# Mutating a minibinder against a Pyronema omphalodes stress-response A/B barrel domain-containing protein

Target sequence: MPCTHVVLCKFPHLSSETFQTVLAGFNNLLHTSRKPDGSPYIISGKAGHENSPSSSAWTTDHGYTHGFIVEFSSKEDRDYYLLEDPLHAEFAVEFVRLVPEAGEGKGNVLVFDFEGV

Starting binder sequence: MRKPELIEEVYDLALRILREARAKGESTRDVARRYGDDVDEFLRAFEEEGISYEGPNPVYALIYAAMELVSR

In silico complex, binder last:
């Protein structure tokens, strides 16, 4: 069953220049990560800065400023990404570095995964 | 050790393990075993902060523990 991995970040102090560097690393990860047998396993991914309409009663960002989404064919592929993939590990270390400087307050990162559709 | 120094040292160790594994064509788990004393020392330091991760890959345990600590 397809698995979707969502990350939302409260990085109100992250400069656009730094975020472009993060995007380049994320895009490199999406295109170059492989399982140990050399097969690609990431179906797709996207990331960006929030763009919620400021006047909409139905739209609230709750302080989240940036989002990432990655699609996998299965939970097993998502688990490889999160727990084994060395390229994702390098990306994750750079991500942890951003939290003290870019973030504000408790709960700077929200991870939400789901299956289906 | 203060939290900022702990995080930076964990980050440096994690990157060293990852880069060595890539350079030598070895698994990150095998390389992490050679740094096992340092890995265990950092994991104990996180446990003193009330953070405990037990995953299949010690490098990810360090990364996720660091993430939790900086998000507090």
């Amino acid at each position: 069953m397809p698995c979707t991995h969502v990350v939302l970040c409260k990085f109100p102090h992250l400069s656009s220049e730094t975020f472009q560097t993060v995007l380049a690393g994320f895009n490199n990860l999406l295109h170059t990560s492989r399982k140990p047998d050399g097969s690609p396993y990431i179906i797709s991914g996207k990331a960006g800065h929030e763009n919620s309409p400021s006047s909409s009663a139905w739209t609230t960002d709750h302080g989240y400023t940036h989002g990432f989404i990655v699609e996998f064919s299965s939970k097993e592929d998502r688990d490889y990404y999160l727990l084994e993939d060395p390229l994702h590990a390098e990306f994750a270390v750079e991500f942890v570095r951003l939290v003290p400087e870019a973030g504000e307050g408790k709960g700077n990162v929200l991870v939400f995964d789901f299956e289906g559709v | 050790m203060r939290k900022p120094e702990l995080i930076e040292e964990v980050y440096d160790l994690a990157l060293r393990i990852l880069r060595e594994a890539r350079a030598k064509g070895e698994s990150t788990r095998d390389v992490a075993r050679r740094y096992g004393d340092d890995v265990d020392e950092f994991l104990r330091a996180f446990e003193e902060e009330g953070i405990s991760y037990e995953g299949p890959n010690p490098v990810y345990a360090l990364i996720y523990a660091a993430m939790e600590l900086v998000s507090r």

All structures and binding effects described here are computer predictions, not measurements.

## Step 1: I63W

What happens when tryptophan replaces Ile63 in the binder's third helix?

Result: I63W comes out far behind the starting design in the prediction. Isoleucine rests against the target's helical Ala89, Ala92 and Val93, whereas the mutant cannot be placed reliably. The indole is probably too bulky here.

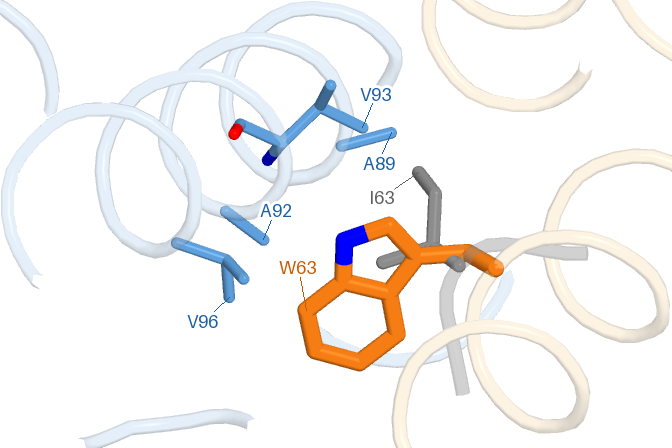
I63W with target Ala89, Ala92, Val93 and Val96; close-ups show the old side chain gray, the new one orange and target residues blue. Each close-up shows one of several predicted models, with close polar atoms joined by dashes; the discussion ignores those that don't recur across predictions.

## Step 2: L18N

How does asparagine fare at Leu18, in the binder's first helix?

Result: The prediction puts L18N behind. Leucine covers target Pro86, Ala89 and Glu90; asparagine reaches only Pro86, hydrogen-bonding to its backbone. Several third-helix contacts also disappear. One polar bond seems poor compensation for the lost packing.

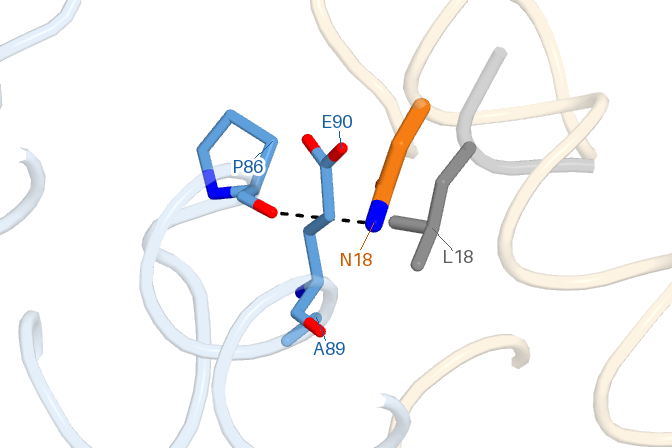
L18N with target Pro86, Ala89 and Glu90.

## Step 3: Y64I

What does isoleucine do in place of the third helix's Tyr64?

Result: This mutation falls far behind in the prediction. Tyrosine hydrogen-bonds to the backbone of target Leu82, and with isoleucine no dependable binding arrangement emerges. Its shorter side chain cannot make that bond, which may explain the loss.

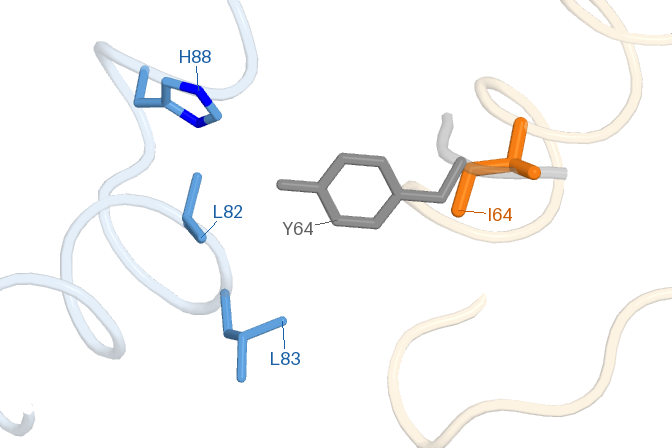
Y64I with target Leu82, Leu83 and His88.

## Step 4: A66S

What follows from changing Ala66, in the third helix, to serine?

Result: A66S comes out ahead in the prediction and becomes the working design. Alanine only grazes target Val96, while serine sits against it. Binder Met67 and Ser71 also gain contacts with target Val109 and Asn108, respectively, suggesting that this end of the helix settles more closely.

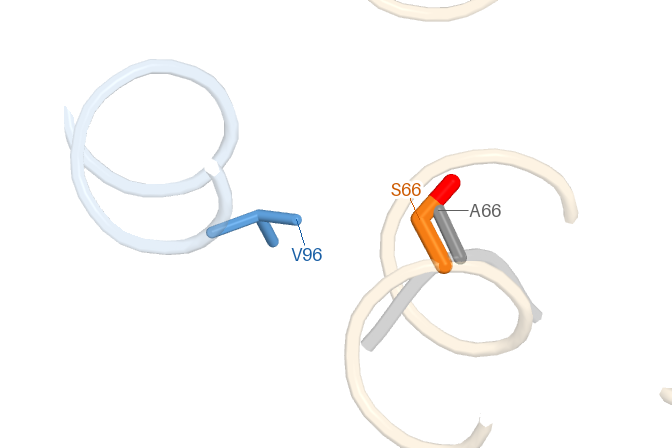
A66S with target Val96.

## Step 5: N57H

How does histidine compare with Asn57, in the loop before the third helix?

Result: In the prediction, N57H lands far behind the working design. Asparagine brushes target Leu83 and Glu84; histidine presses against Glu84, and the binder shifts, rearranging first-helix contacts around target Arg97. The ring may not fit without displacing the binder.

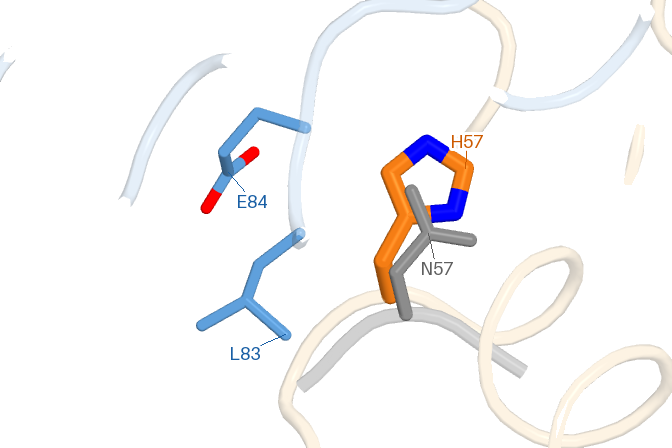
N57H with target Leu83 and Glu84.

## Step 6: I7Q

What if Ile7, early in the first helix, becomes glutamine?

Result: I7Q finishes far behind in the prediction. Isoleucine skims target Val96, and glutamine skims Gly103 instead. Binder Tyr11 loses its hydrogen bonds to target Glu94 and Arg97, while other contacts form nearby. These changes do not clearly explain so large a drop; isoleucine may support the binder's own packing.

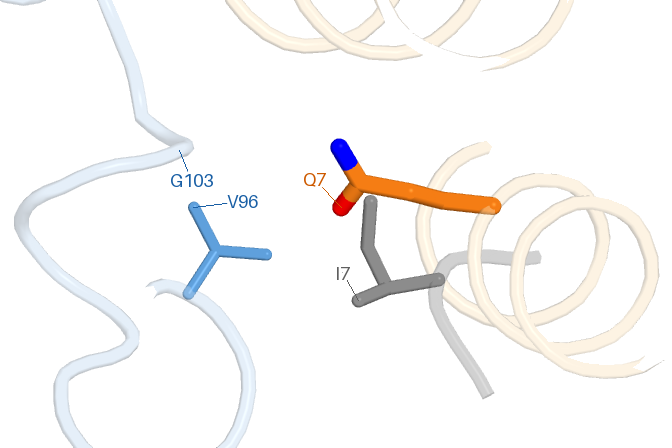
I7Q with target Val96 and Gly103.

## Step 7: Y11L

How does leucine perform at the first helix's Tyr11?

Result: The prediction places Y11L ahead, so it joins A66S in the working design. Tyrosine touches target Val93, Glu94 and Arg97, hydrogen-bonding to the last two. Leucine gives up those bonds and nestles against Val93, Val96 and Arg97, a largely nonpolar patch that it probably fits better.

Binder Asp12 takes over from Glu8 as the salt-bridge partner of target Arg97, and binder Ser71 gains a backbone hydrogen bond with target Gly107. Binder Ser66 and Val70 lose their packing against Val96.

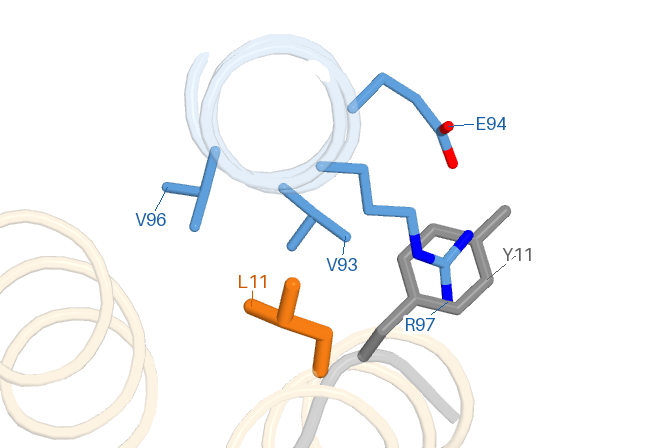
Y11L with target Val93, Glu94, Val96 and Arg97.

## Step 8: L15I

What changes when the first helix's Leu15 becomes isoleucine?

Result: L15I comes out about level in the prediction and is not kept. Both isomers lie against target Glu90 and Val93, so the branch point seems unimportant here.

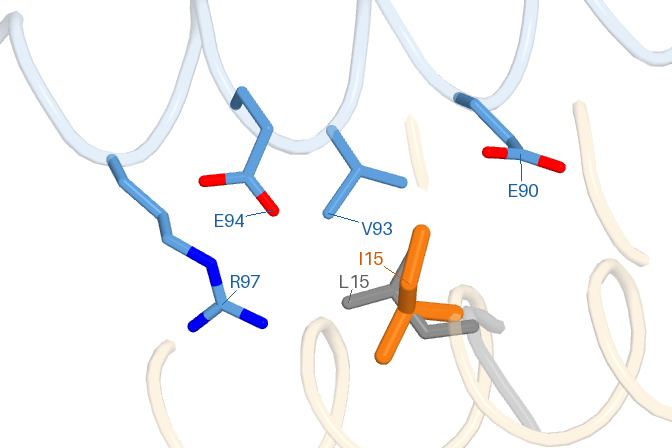
L15I with target Glu90, Val93, Glu94 and Arg97.

## Step 9: R29N

What is the effect of asparagine at Arg29, in the second helix?

Result: The prediction is essentially unchanged, and Arg29 stays. Its salt bridge to target Glu84 disappears, and asparagine finds no lasting partner. Binder Asn57 gains a hydrogen bond to the backbone of target Leu83, which could compensate, or the bridge may simply contribute little.

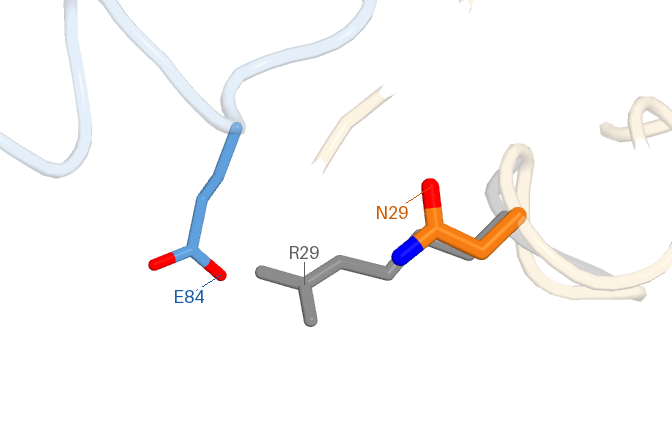
R29N with target Glu84.

## Step 10: L11Q

How does glutamine compare with the working design's Leu11?

Result: L11Q drops far behind in the prediction. Glutamine touches the same target residues, Val93, Val96 and Arg97, although binder Ser71 loses its bond to target Gly107. Placing an amide against two valines probably costs hydration without supplying hydrogen-bond partners. The same neighbors can conceal very different chemistry.

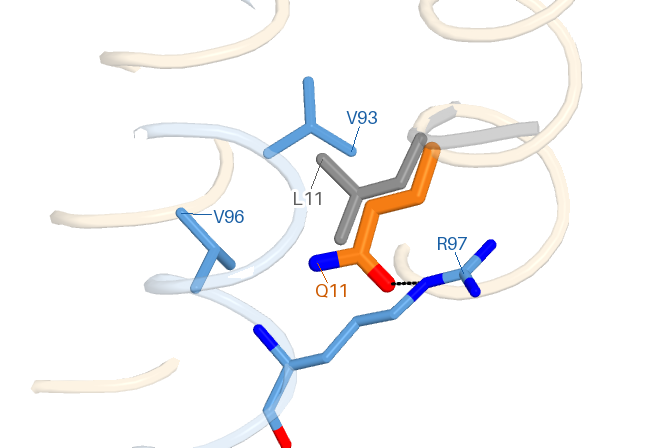
L11Q with target Val93, Val96 and Arg97.

## Step 11: A14V

What comes of enlarging the first helix's Ala14 to valine?

Result: A14V is roughly even in the prediction and is set aside. Valine turns a glancing contact with target Val93 into proper packing. Binder Val70 regains target Val96, but binder Met67 loses target Val109, so gains and losses may cancel.

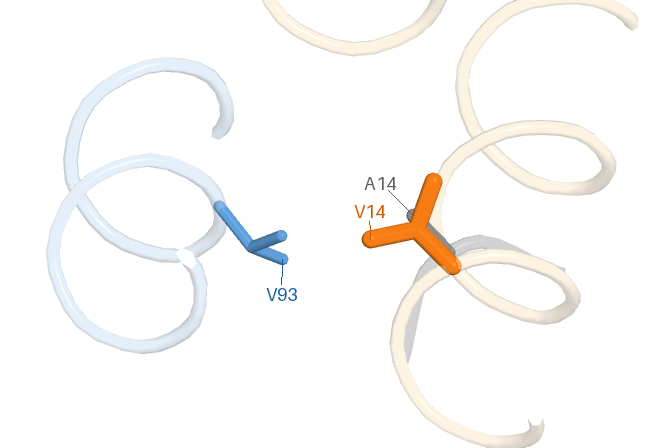
A14V with target Val93.

## Step 12: R22K

How does lysine serve in place of Arg22, in the first helix?

Result: The prediction hardly moves, and the working design keeps arginine. Lysine preserves the positive charge but not the salt bridge with target Glu90, making no persistent target contact. That bridge appears dispensable.

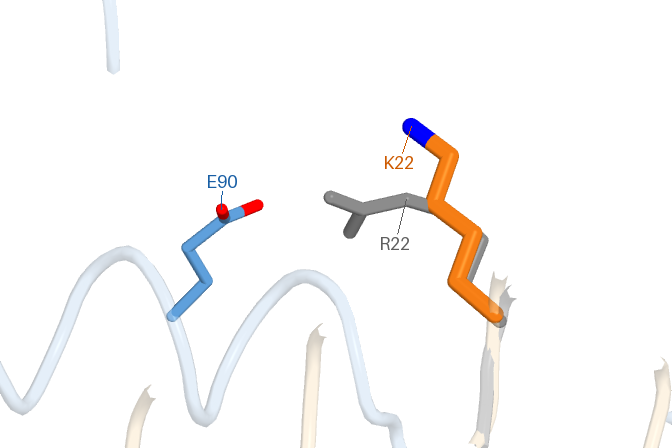
R22K with target Glu90.

## Step 13: R29M

What happens with methionine at the second helix's Arg29?

Result: R29M runs about level in the prediction and is not adopted. The salt bridge to target Glu84 is lost, this time with no new contact. Together with R29N, this suggests that the bridge adds little.

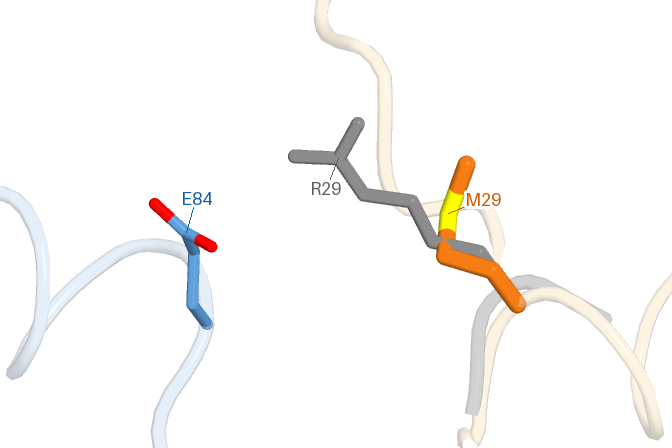
R29M with target Glu84.

## Step 14: Y64W

How does tryptophan fare at the third helix's Tyr64?

Result: Y64W comes out neither ahead nor behind in the prediction, so tyrosine remains. Both rings lean on target Leu82 and hydrogen-bond to its backbone. Tryptophan also reaches target His88 and Ala92, without evident benefit. Given the isoleucine result, an aromatic hydrogen-bond donor seems to suit this position.

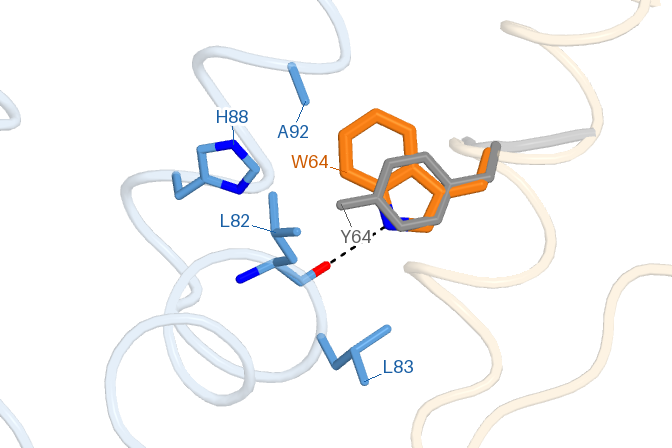
Y64W with target Leu82, Leu83, His88 and Ala92.

## Step 15: M67Y

What does tyrosine do in place of Met67, in the third helix?

Result: The prediction shows about a tie, and Met67 stays. Methionine lies against target Phe95, Val96 and Val109. Tyrosine contacts Val99 and Val109 and hydrogen-bonds to Asn108 and the Val109 backbone. Binder Tyr64 loses its packing on target Leu82, and binder Ser71 its bond to target Gly107, plausibly offsetting the gains.

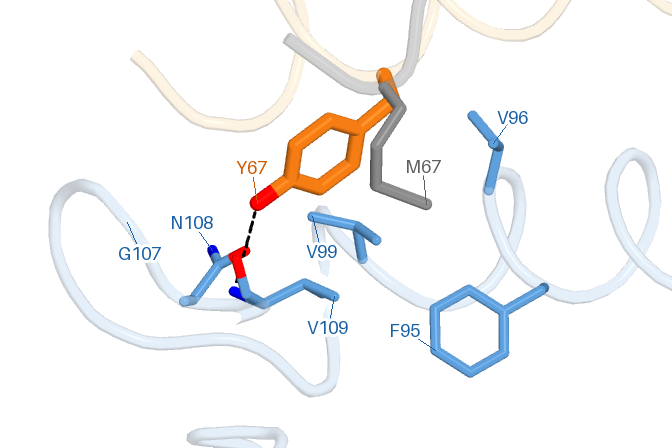
M67Y with target Phe95, Val96, Val99, Gly107, Asn108 and Val109.

## Step 16: L18M

How does methionine compare with the first helix's Leu18?

Result: L18M comes out far behind in the prediction. Methionine keeps target Ala89 and Glu90 but loses Pro86. Its flexible, unbranched chain may fill the site poorly, though one lost contact does not fully explain the drop.

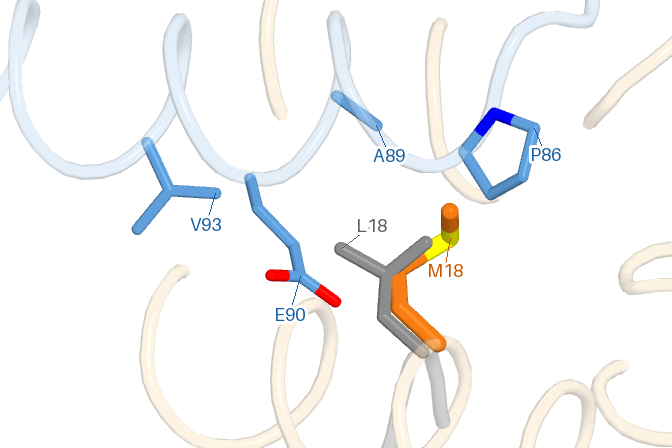
L18M with target Pro86, Ala89, Glu90 and Val93.

## Step 17: L18I

What if Leu18 becomes isoleucine?

Result: L18I holds about even in the prediction and is not carried forward. Isoleucine retains target Pro86, Ala89 and Glu90. Binder Arg19 adds a salt bridge to Glu90, and binder Arg22 touches target Pro86 and Leu87, to no clear advantage. Unlike asparagine and methionine, both branched hydrocarbons span the whole patch, which probably matters.

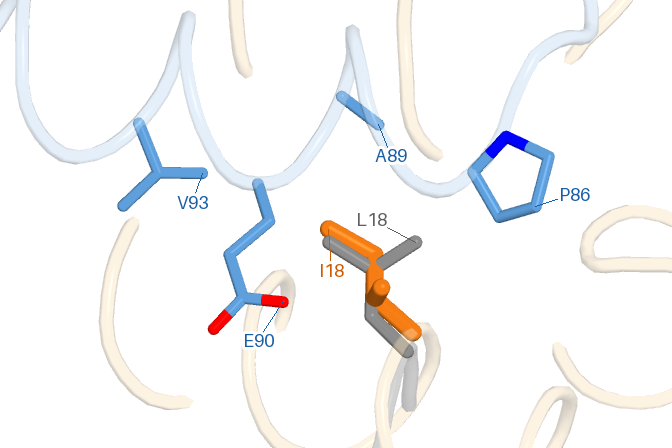
L18I with target Pro86, Ala89, Glu90 and Val93.

## Step 18: Y64K

What is the effect of lysine at Tyr64?

Result: Y64K ends up behind in the prediction. Tyrosine's packing and backbone hydrogen bond with target Leu82 both vanish, and lysine settles on no target residue. A flexible, charged donor apparently cannot stand in for an aromatic one.

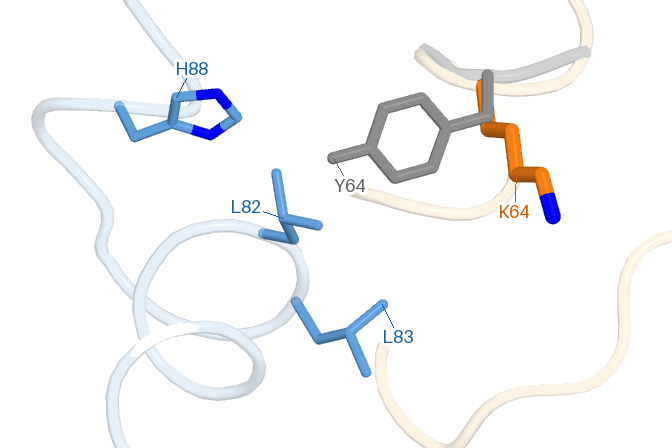
Y64K with target Leu82, Leu83 and His88.

## The final design

The best design overall is Y11L/A66S, which comes out far ahead of the start in the prediction, with a confidently modelled interface.

Final binder sequence: MRKPELIEEVLDLALRILREARAKGESTRDVARRYGDDVDEFLRAFEEEGISYEGPNPVYALIYASMELVSR

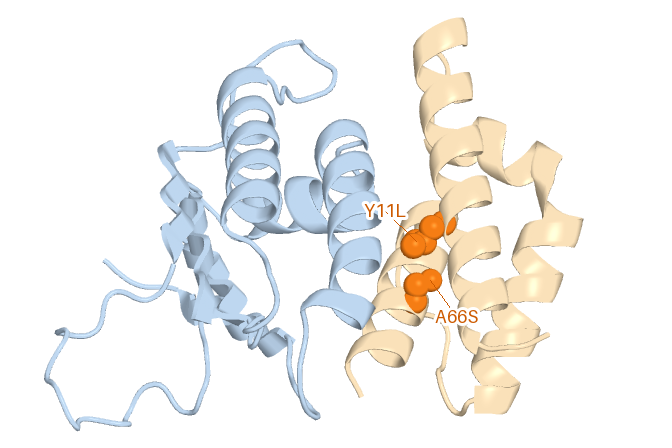
The final complex, with the target pale blue, the binder pale orange and the side chains changed by Y11L/A66S as orange spheres.

## What this target wants from a binder

The predictions favor well-fitted nonpolar side chains along the target's helical surface from Pro86 to Pro100. On the binder's first helix, that means leucine at 11, against target Val93, Val96 and Arg97, and leucine or isoleucine at 15 and 18. On the third helix, they favor keeping Ile63 against target Ala89, Ala92 and Val93, with serine preferred to alanine at 66. Position 67 accepts methionine or tyrosine.

At binder position 64, the predictions favor tyrosine or tryptophan, each able to hydrogen-bond to the backbone of target Leu82. Binder Tyr60 packs extensively nearby and hydrogen-bonds to target His88 and the backbones of Tyr81, Asp85 and Ala89. It looks like an anchor, but no step tests it. The salt bridges from binder Arg22 and Arg29 each appear optional.

The predictions argue against polar amides at binder positions 7, 11 and 18, methionine at 18, larger rings at 57 and 63, and isoleucine or lysine at 64. Extra contacts alone do not ensure better predicted binding: shape and chemistry seem to count for more.